A phenylalanine on a strand marks one end of this site, its broad aromatic face open to whatever a binder brings. The target is a fimbrial protein from Enterobacterales, a building block of the hair-like fibers on bacterial surfaces; the sequence may be one domain of it. The binder is a 92-residue minibinder.

Target sequence: MMKTVLKATLITALITGPVLAADGNGKVQLSDLHFATAANGLQQIEGTGTNVSGGPVKTVIVKFNLLQNGAVIGNTAAMAENLEPGQQWKLQAPYDSITNKPDSFKVTELTVFNN

Starting design: SEEEELRELILEVLLIQIRAYLSELGGSPEARRKVMRLIRARVGGASEEEAEAIIADFSENQKKTARAALGLVQQMLPDYREIAEEVVEELE

That phenylalanine is F113. Beside it, target residues K58 and T59 offer charge and polarity. The middle of the site is greasier, with I61, A77, A78 and M79, and the far end holds L42, P94, Y95 and the acidic D96. The starting design covers this stretch with its first helix. L6 and L9 sit toward F113, V13 lies over the middle, and Q17, A20 and Y21 reach P94. E12 forms a salt bridge with the target's K63.

The structures and verdicts here are all computed, taken from a model's own judgment of the interface, and nothing has been measured in a lab. Each mutant below is compared with the template, the best design so far. At first, that is the starting design.

## I16Y + Q17L

Problem: Two neighbors on helix 1 change together. I16Y trades an aliphatic side chain for an aromatic one with a hydroxyl, and Q17L trades a polar side chain for a greasy one. How does the pair fare?

Solution: The mutant is strongly disfavored by the calculation, so the template stays. Y16 touches more of the target than I16 did, adding N75 and A77 to T76. Q17, however, used its side chain to H-bond the backbone of A77 and Q92, and L17 keeps only the packing on P94. Lost polar contacts may explain the drop, though the pair can't be separated here.

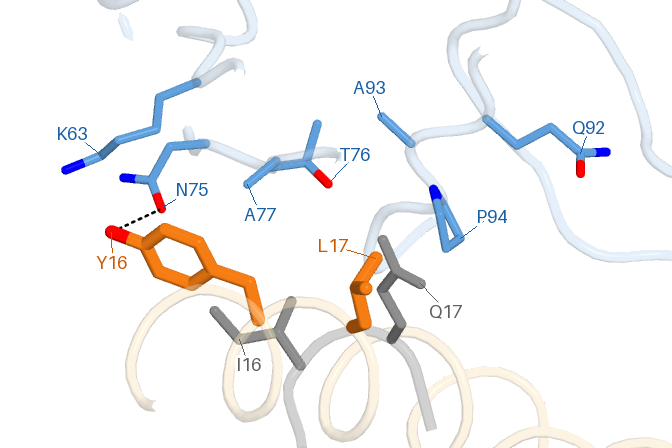
I16Y and Q17L, with the old side chains in gray, the new ones in orange and the target's K63, N75, T76, A77, Q92, A93 and P94 in blue. Only one of the repeated predictions is pictured each time, with dashes for its possible hydrogen bonds; the text goes by what most predictions agree on, which may be fewer bonds.

## A20G

Problem: A20 sits on helix 1, one turn before S23. What happens when the A20G swap removes its only side-chain carbon?

Solution: This single swap is disfavored by the calculation and is not kept. A20 packs on the target's P94 and Y95, while G20 has only faint contact with L42, Y95 and D96. Nearby, the binder's S23 gives up its H-bond to D96 and leans on I98 instead, and the binder's T65 gains an H-bond to N40. The likely reason is size: glycine has no side chain to fill the space by P94.

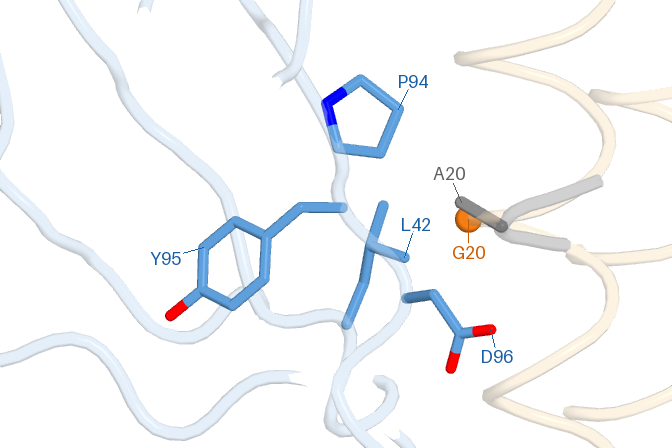
A20G beside the target's L42, P94, Y95 and D96.

## M76F + V88I

Problem: These swaps lie away from helix 1. M76F, on helix 4, brings in an aromatic ring, and V88I, on helix 5, adds a little greasy bulk. Does the template benefit?

Solution: The calculation disfavors the mutant, and the template holds. M76 only grazes the target's M79 and E81, whereas F76 packs properly on M79. Residue 88 has no steady target contact in either form. The listed contacts improve if anything, so they don't explain the result.

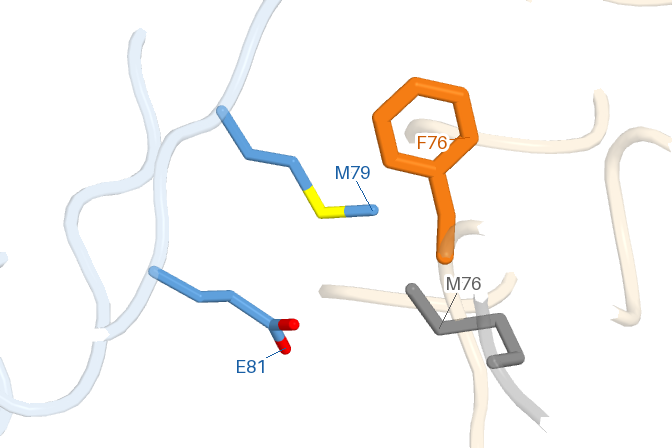
M76F near the target's M79 and E81.

## I16E + Q75M

Problem: I16E puts a negative charge on helix 1 in place of a greasy side chain. Q75M does roughly the reverse on helix 4, replacing a polar side chain with a greasy one. Where does the balance fall?

Solution: Strongly disfavored by the calculation, this mutant is dropped. I16 packs on the target's T76, but E16 merely brushes N75. Residue 75 grazes M79 before and after, and the binder's L6 loses its packing on K58. A plausible reason is that a charged side chain gives up the greasy packing of I16, though the two swaps came together.

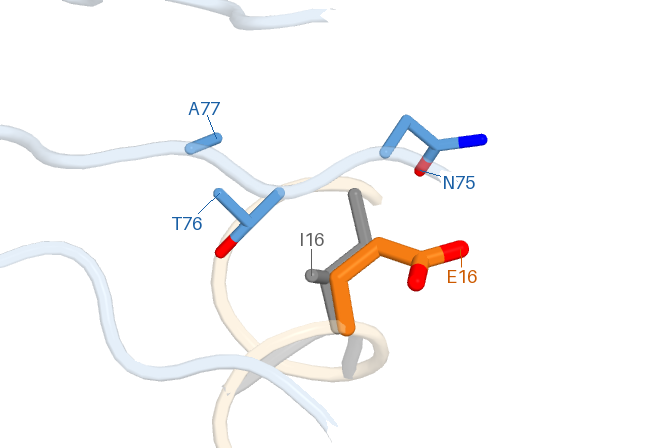
I16E near the target's N75, T76 and A77.

## V13Q + Y21R

Problem: V13 and Y21 sit two turns apart on helix 1. V13Q makes the first polar, and Y21R replaces an aromatic side chain with a positive one. Can the helix carry both?

Solution: The calculation strongly disfavors this mutant, and the template is unchanged. In the template, V13 packs on the target's I61, A77, A78 and M79, and Y21 on L42 and P94. With both swaps, the model no longer places the binder with confidence, so there are no new contacts to read. Polar and charged groups are probably a poor match for these greasy patches.

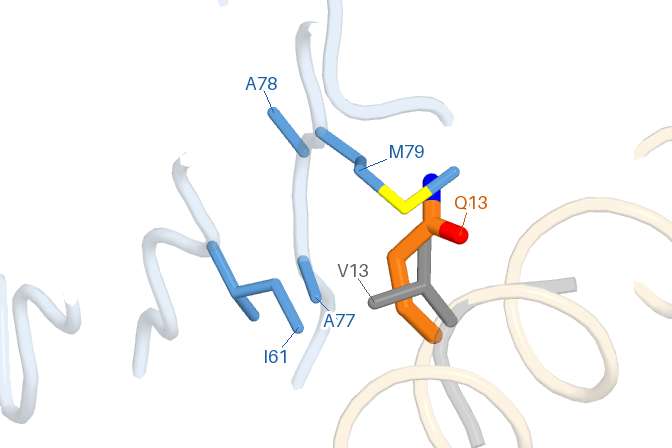
V13Q by the target's I61, A77, A78 and M79.

## V13W + A20K

Problem: Here both side chains grow. V13W brings a large aromatic group to the middle of helix 1, and A20K a long, positively charged one further along. Is there room?

Solution: Again the mutant is strongly disfavored by the calculation, and it is not carried forward. V13 covers I61, A77, A78 and M79 on the target, and A20 packs on P94 and Y95. The model can't settle on a reliable placement for the mutant. Excess bulk is a reasonable suspect, but neither swap can be blamed alone.

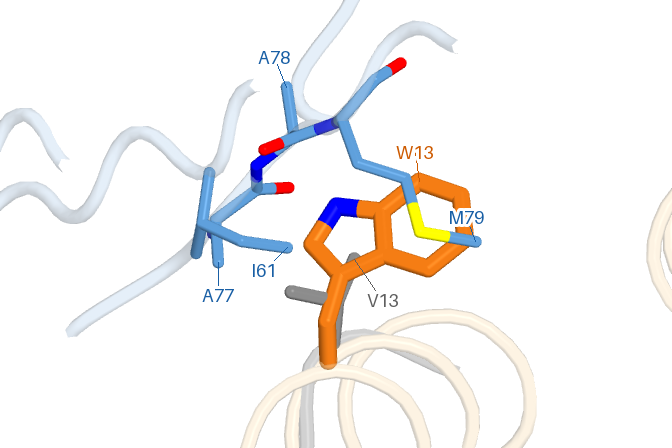
V13W, laid onto the earlier design's pose, by the target's I61, A77, A78 and M79.

## E2F + L9I

Problem: E2F replaces a negative side chain with an aromatic one near the start of helix 1. L9I, two turns on, keeps the same atoms but moves the branch. What do they do together?

Solution: The verdict is strongly disfavored by the calculation, so the template remains. E2 packs on the target's K3, V5 and F113, and L9 on I61, T111 and F113. The mutant's placement is too uncertain to show what replaces them. Losing a negative charge close to K3 may matter, but that is a guess.

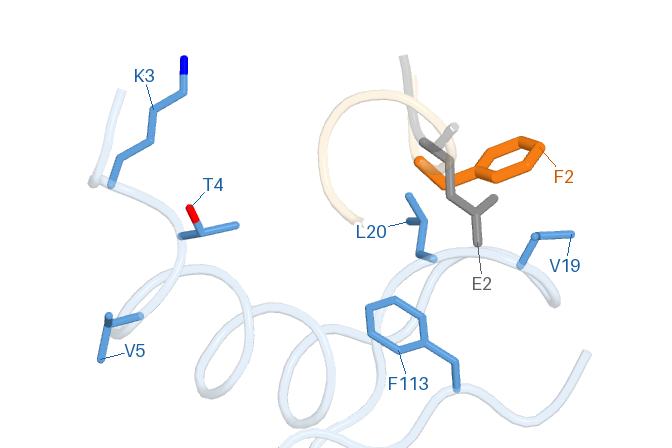
E2F near the target's K3, T4, V5, V19, L20 and F113.

## Q17L

Problem: Q17L returns, this time without a partner. What does this swap do by itself?

Solution: Alone, it is strongly disfavored by the calculation, and the template stays put. L17 still packs on the target's P94, but the side-chain H-bonds to the backbone of A77 and Q92 are gone. Around it, L6 loses K58 and V13 loses I61 and A78, while the binder's Y80 gains packing on M79. The simplest inference is that leucine can't replace the polar contacts glutamine makes.

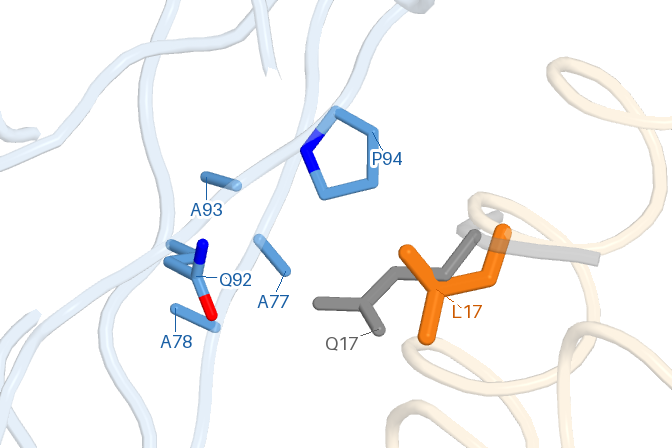
Q17L by the target's A77, A78, Q92, A93 and P94.

## Y80N

Problem: Y80 sits in a loop of the binder, off helix 1. Y80N replaces its large aromatic side chain with a small polar one. Does the interface notice?

Solution: Y80N is favored by the calculation and becomes the new template. Y80 only skims the target's K58 and E81, and N80 has no steady contact with the target at all. The contacts don't explain the gain; they show only that little was there to lose.

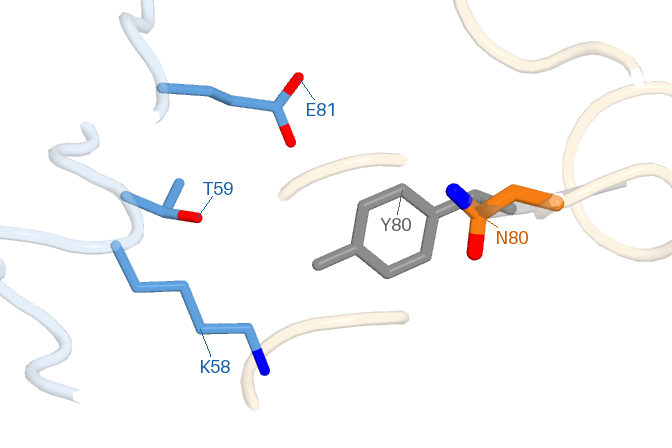
Y80N near the target's K58, T59 and E81.

## L6F + Y21F

Problem: Both swaps put phenylalanine on helix 1. L6F adds a ring near its start, and Y21F removes a hydroxyl near its end. Is the greasier helix a better partner?

Solution: The mutant is strongly disfavored by the calculation, leaving the Y80N template in place. F6 keeps T59 and F113 on the target but loses K58. The binder's E2 and E5 also lose their packing on F113, while F21 holds on to L42 and P94 just as Y21 did. The larger ring at position 6 may crowd its neighbors, though the swaps are not separated.

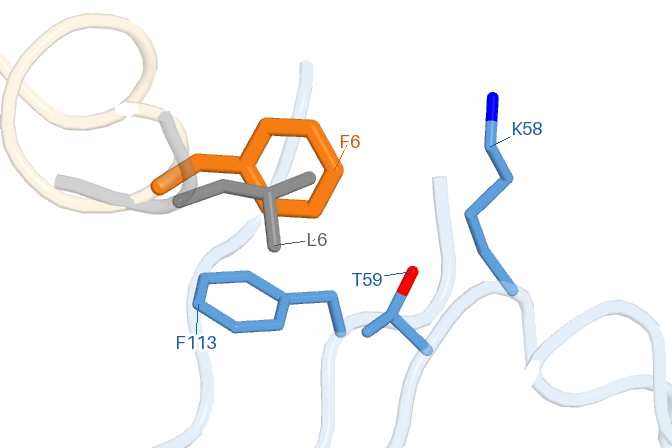
L6F by the target's K58, T59 and F113.

## E2M + Y21F

Problem: Y21F comes back with a different partner. E2M exchanges a negative side chain for a flexible greasy one. What is the verdict?

Solution: This pair is disfavored by the calculation and goes no further. The contacts barely move: residue 2 packs on the target's F113 in both forms, and residue 21 on L42 and P94. They offer no clear reason. The loss of E2's charge or of Y21's hydroxyl could contribute, but neither is shown to.

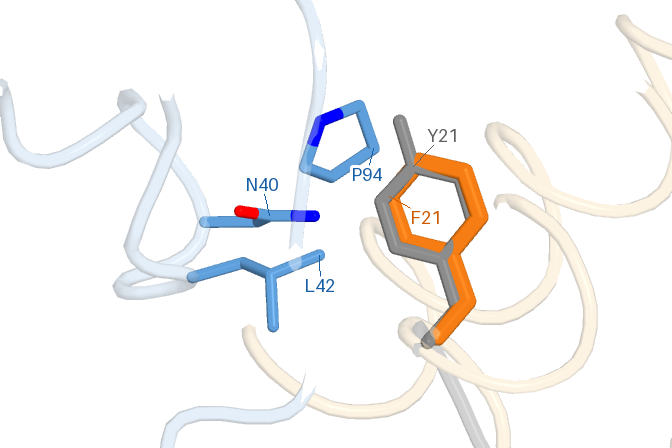
Y21F near the target's N40, L42 and P94.

## E24K

Problem: E24K reverses a charge near the end of helix 1. Does the sign matter here?

Solution: The swap is neutral in the calculation, about level with the template, which is kept. E24 packs on the target's L42, and K24 does the same while also reaching G41. Both side chains are long enough to lie against L42, which may be why the charge seems to count for little.

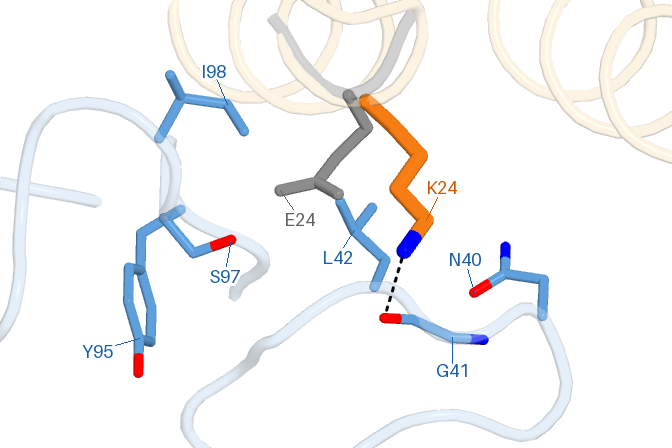
E24K near the target's N40, G41, L42, Y95, S97 and I98.

## L9P + Q17F

Problem: L9P places a proline, which lacks the backbone NH that helices use, within helix 1. Q17F replaces a polar side chain with an aromatic one. Can the helix absorb both?

Solution: The calculation strongly disfavors the mutant, so nothing changes in the template. L9 packs on the target's I61 and F113, but P9 only grazes I61. F17 gathers A77, A78 and P94 yet forfeits Q17's H-bonds to the backbone of A77 and Q92. I10 loses M79, and V13 loses A78. Proline's poor fit within a helix is a likely contributor, alongside the lost H-bonds.

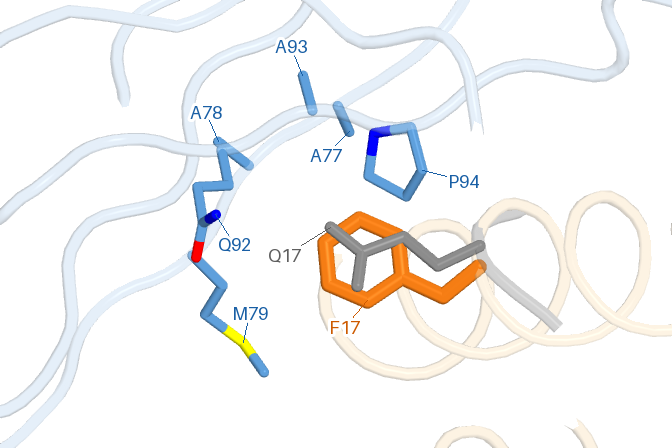
Q17F by the target's A77, A78, M79, Q92, A93 and P94.

## L9A + Q17Y

Problem: L9A trims a greasy side chain, while Q17Y brings an aromatic ring that still carries a polar group. Does that combination work?

Solution: It is strongly disfavored by the calculation, and the template survives. Y17 does H-bond the target's backbone, at M79 and Q92, and packs on A78 and P94. A9 keeps I61 but loses F113. V13 lets go of A77 and A78, and Y21 of P94. The smaller side chain at 9 and the bulkier one at 17 may both disturb the packing; the pair doesn't say which matters more.

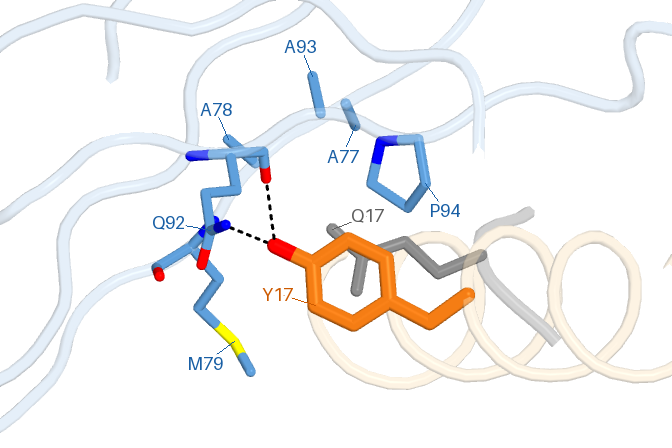
Q17Y by the target's A77, A78, M79, Q92, A93 and P94.

## Q17K + E24D

Problem: Q17K keeps a polar side chain but adds a positive charge. E24D keeps the negative charge on a shorter side chain. Are these gentle changes?

Solution: The mutant is disfavored by the calculation, and the template carries on. K17 still packs on the target's P94 and H-bonds the backbone of Q92, but the H-bond to A77 is lost. D24 packs on L42 as E24 did. The missing H-bond is the visible difference and a fair suspect, though E24D is not cleared.

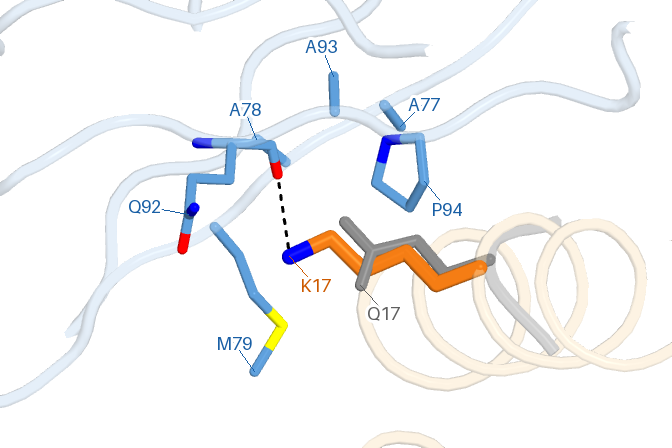
Q17K by the target's A77, A78, M79, Q92, A93 and P94.

## V13A + S23R

Problem: V13A shrinks a greasy side chain in the middle of helix 1. S23R puts a long positive one near the target's acidic D96. Can the second make up for the first?

Solution: Strongly disfavored by the calculation, the mutant is set aside. V13 packs on I61, A77, A78 and M79, while A13 has only light contact with I61, A77 and M79. R23 packs on D96 and H-bonds T99, but S23's H-bond to D96 is gone. Q17 also loses its backbone H-bonds, and I10 gains T59. Alanine is probably too small to fill valine's place, with the usual doubt about a pair.

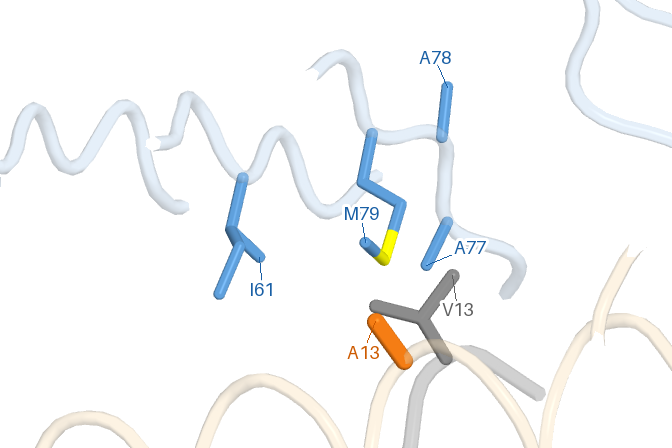
V13A by the target's I61, A77, A78 and M79.

## L9F + Y21M

Problem: L9F enlarges a greasy side chain on helix 1, and Y21M replaces an aromatic one with a flexible one. Does more surface at position 9 help?

Solution: The calculation strongly disfavors this mutant, and the template is retained. F9 touches far more of the target than L9: K7, I61, K63, E109, T111 and F113. M21 keeps L42 but loses P94. Extra contact at position 9 doesn't bring a better prediction, and the loss at P94 may be part of the reason.

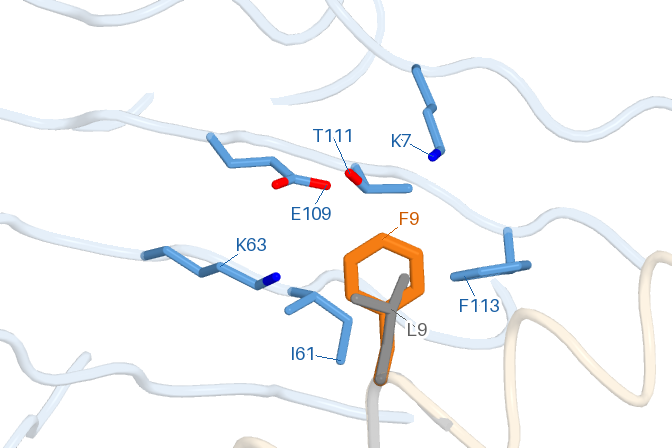
L9F among the target's K7, I61, K63, E109, T111 and F113.

## L6R + K64R

Problem: L6R puts a positive charge on helix 1, near the target's K58, which is also positive. K64R, on helix 4, swaps one positive side chain for another. Can the site accept this?

Solution: The mutant is favored by the calculation and becomes the new template. R6 keeps L6's packing on K58, T59 and F113, and adds an H-bond to T59 and a salt bridge with E81. The binder's E3 now forms a salt bridge with K58. On helix 4, K64's packing on N40 disappears. The new opposite-charge pairs plausibly outweigh the crowding of R6 and K58, but K64R's share is unknown.

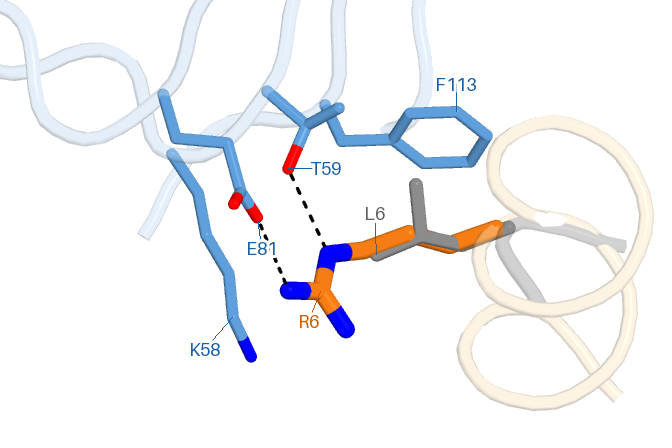
L6R by the target's K58, T59, E81 and F113.

## V13L + M76Y

Problem: V13L lengthens a greasy side chain by one carbon. M76Y, on helix 4, brings an aromatic ring with a hydroxyl. What does the calculation say?

Solution: This mutant is disfavored by the calculation, so the L6R + K64R template stands. L13 keeps A77, A78 and M79 on the target but loses I61, and L14 loses M79. Y76 gains an H-bond to E81, which M76 could only graze. Leucine's different shape may suit the spot less well than valine's, though M76Y may share the blame.

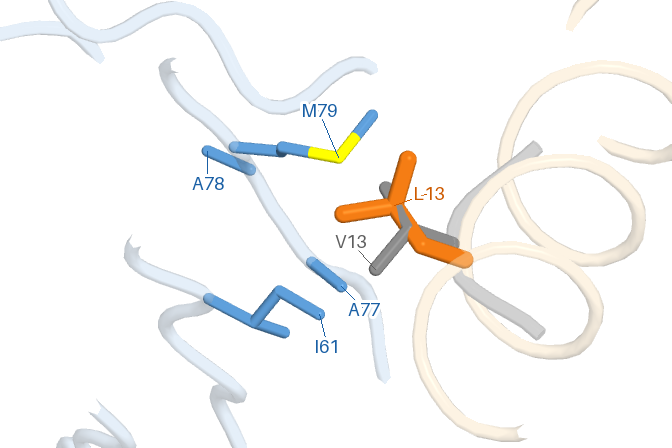
V13L by the target's I61, A77, A78 and M79.

## The final design

The overall best is the last template, which carries Y80N, L6R and K64R. It is favored over the starting design by the calculation, and its interface is predicted with confidence.

Final design: SEEEERRELILEVLLIQIRAYLSELGGSPEARRKVMRLIRARVGGASEEEAEAIIADFSENQKRTARAALGLVQQMLPDNREIAEEVVEELE

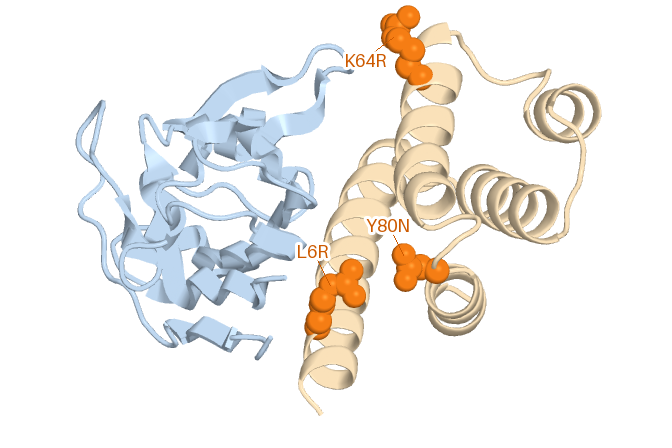
The whole final complex, with the target in pale blue, the binder in pale orange and the side chains that differ from the start as orange spheres.

## What this target wants from a binder

The predictions favor one helix that changes character along its length. Near F113, K58 and E81, they favor charge that finds its opposite: R6 with E81, E3 with K58. Phenylalanine at position 6 fares badly in its one pairing, and R6 is tested only alongside K64R.

In the middle, the predictions favor medium-sized greasy side chains, L9 and V13. Every mutant that changes either one is disfavored, whether the new side chain is smaller, larger or, at 13, polar. All of these are pairs, so the lesson is likely rather than proven. I16 looks similar, on thinner evidence.

Position 17 is the clearest case. It wants glutamine, whose side chain H-bonds the target's backbone at A77 and Q92. Leucine alone is strongly disfavored, and phenylalanine, tyrosine and lysine also fare poorly in pairs. Next to P94 and Y95, A20 should keep its small side chain: glycine alone is disfavored, and lysine fails in a pair. Y21 is best left as it is, although no swap there is tested alone.

Position 24 tolerates either charge. At position 80, asparagine is favored over tyrosine for reasons the contacts don't show. What to avoid, then, is trading Q17's H-bonds for grease, and assuming that more contact means a better prediction.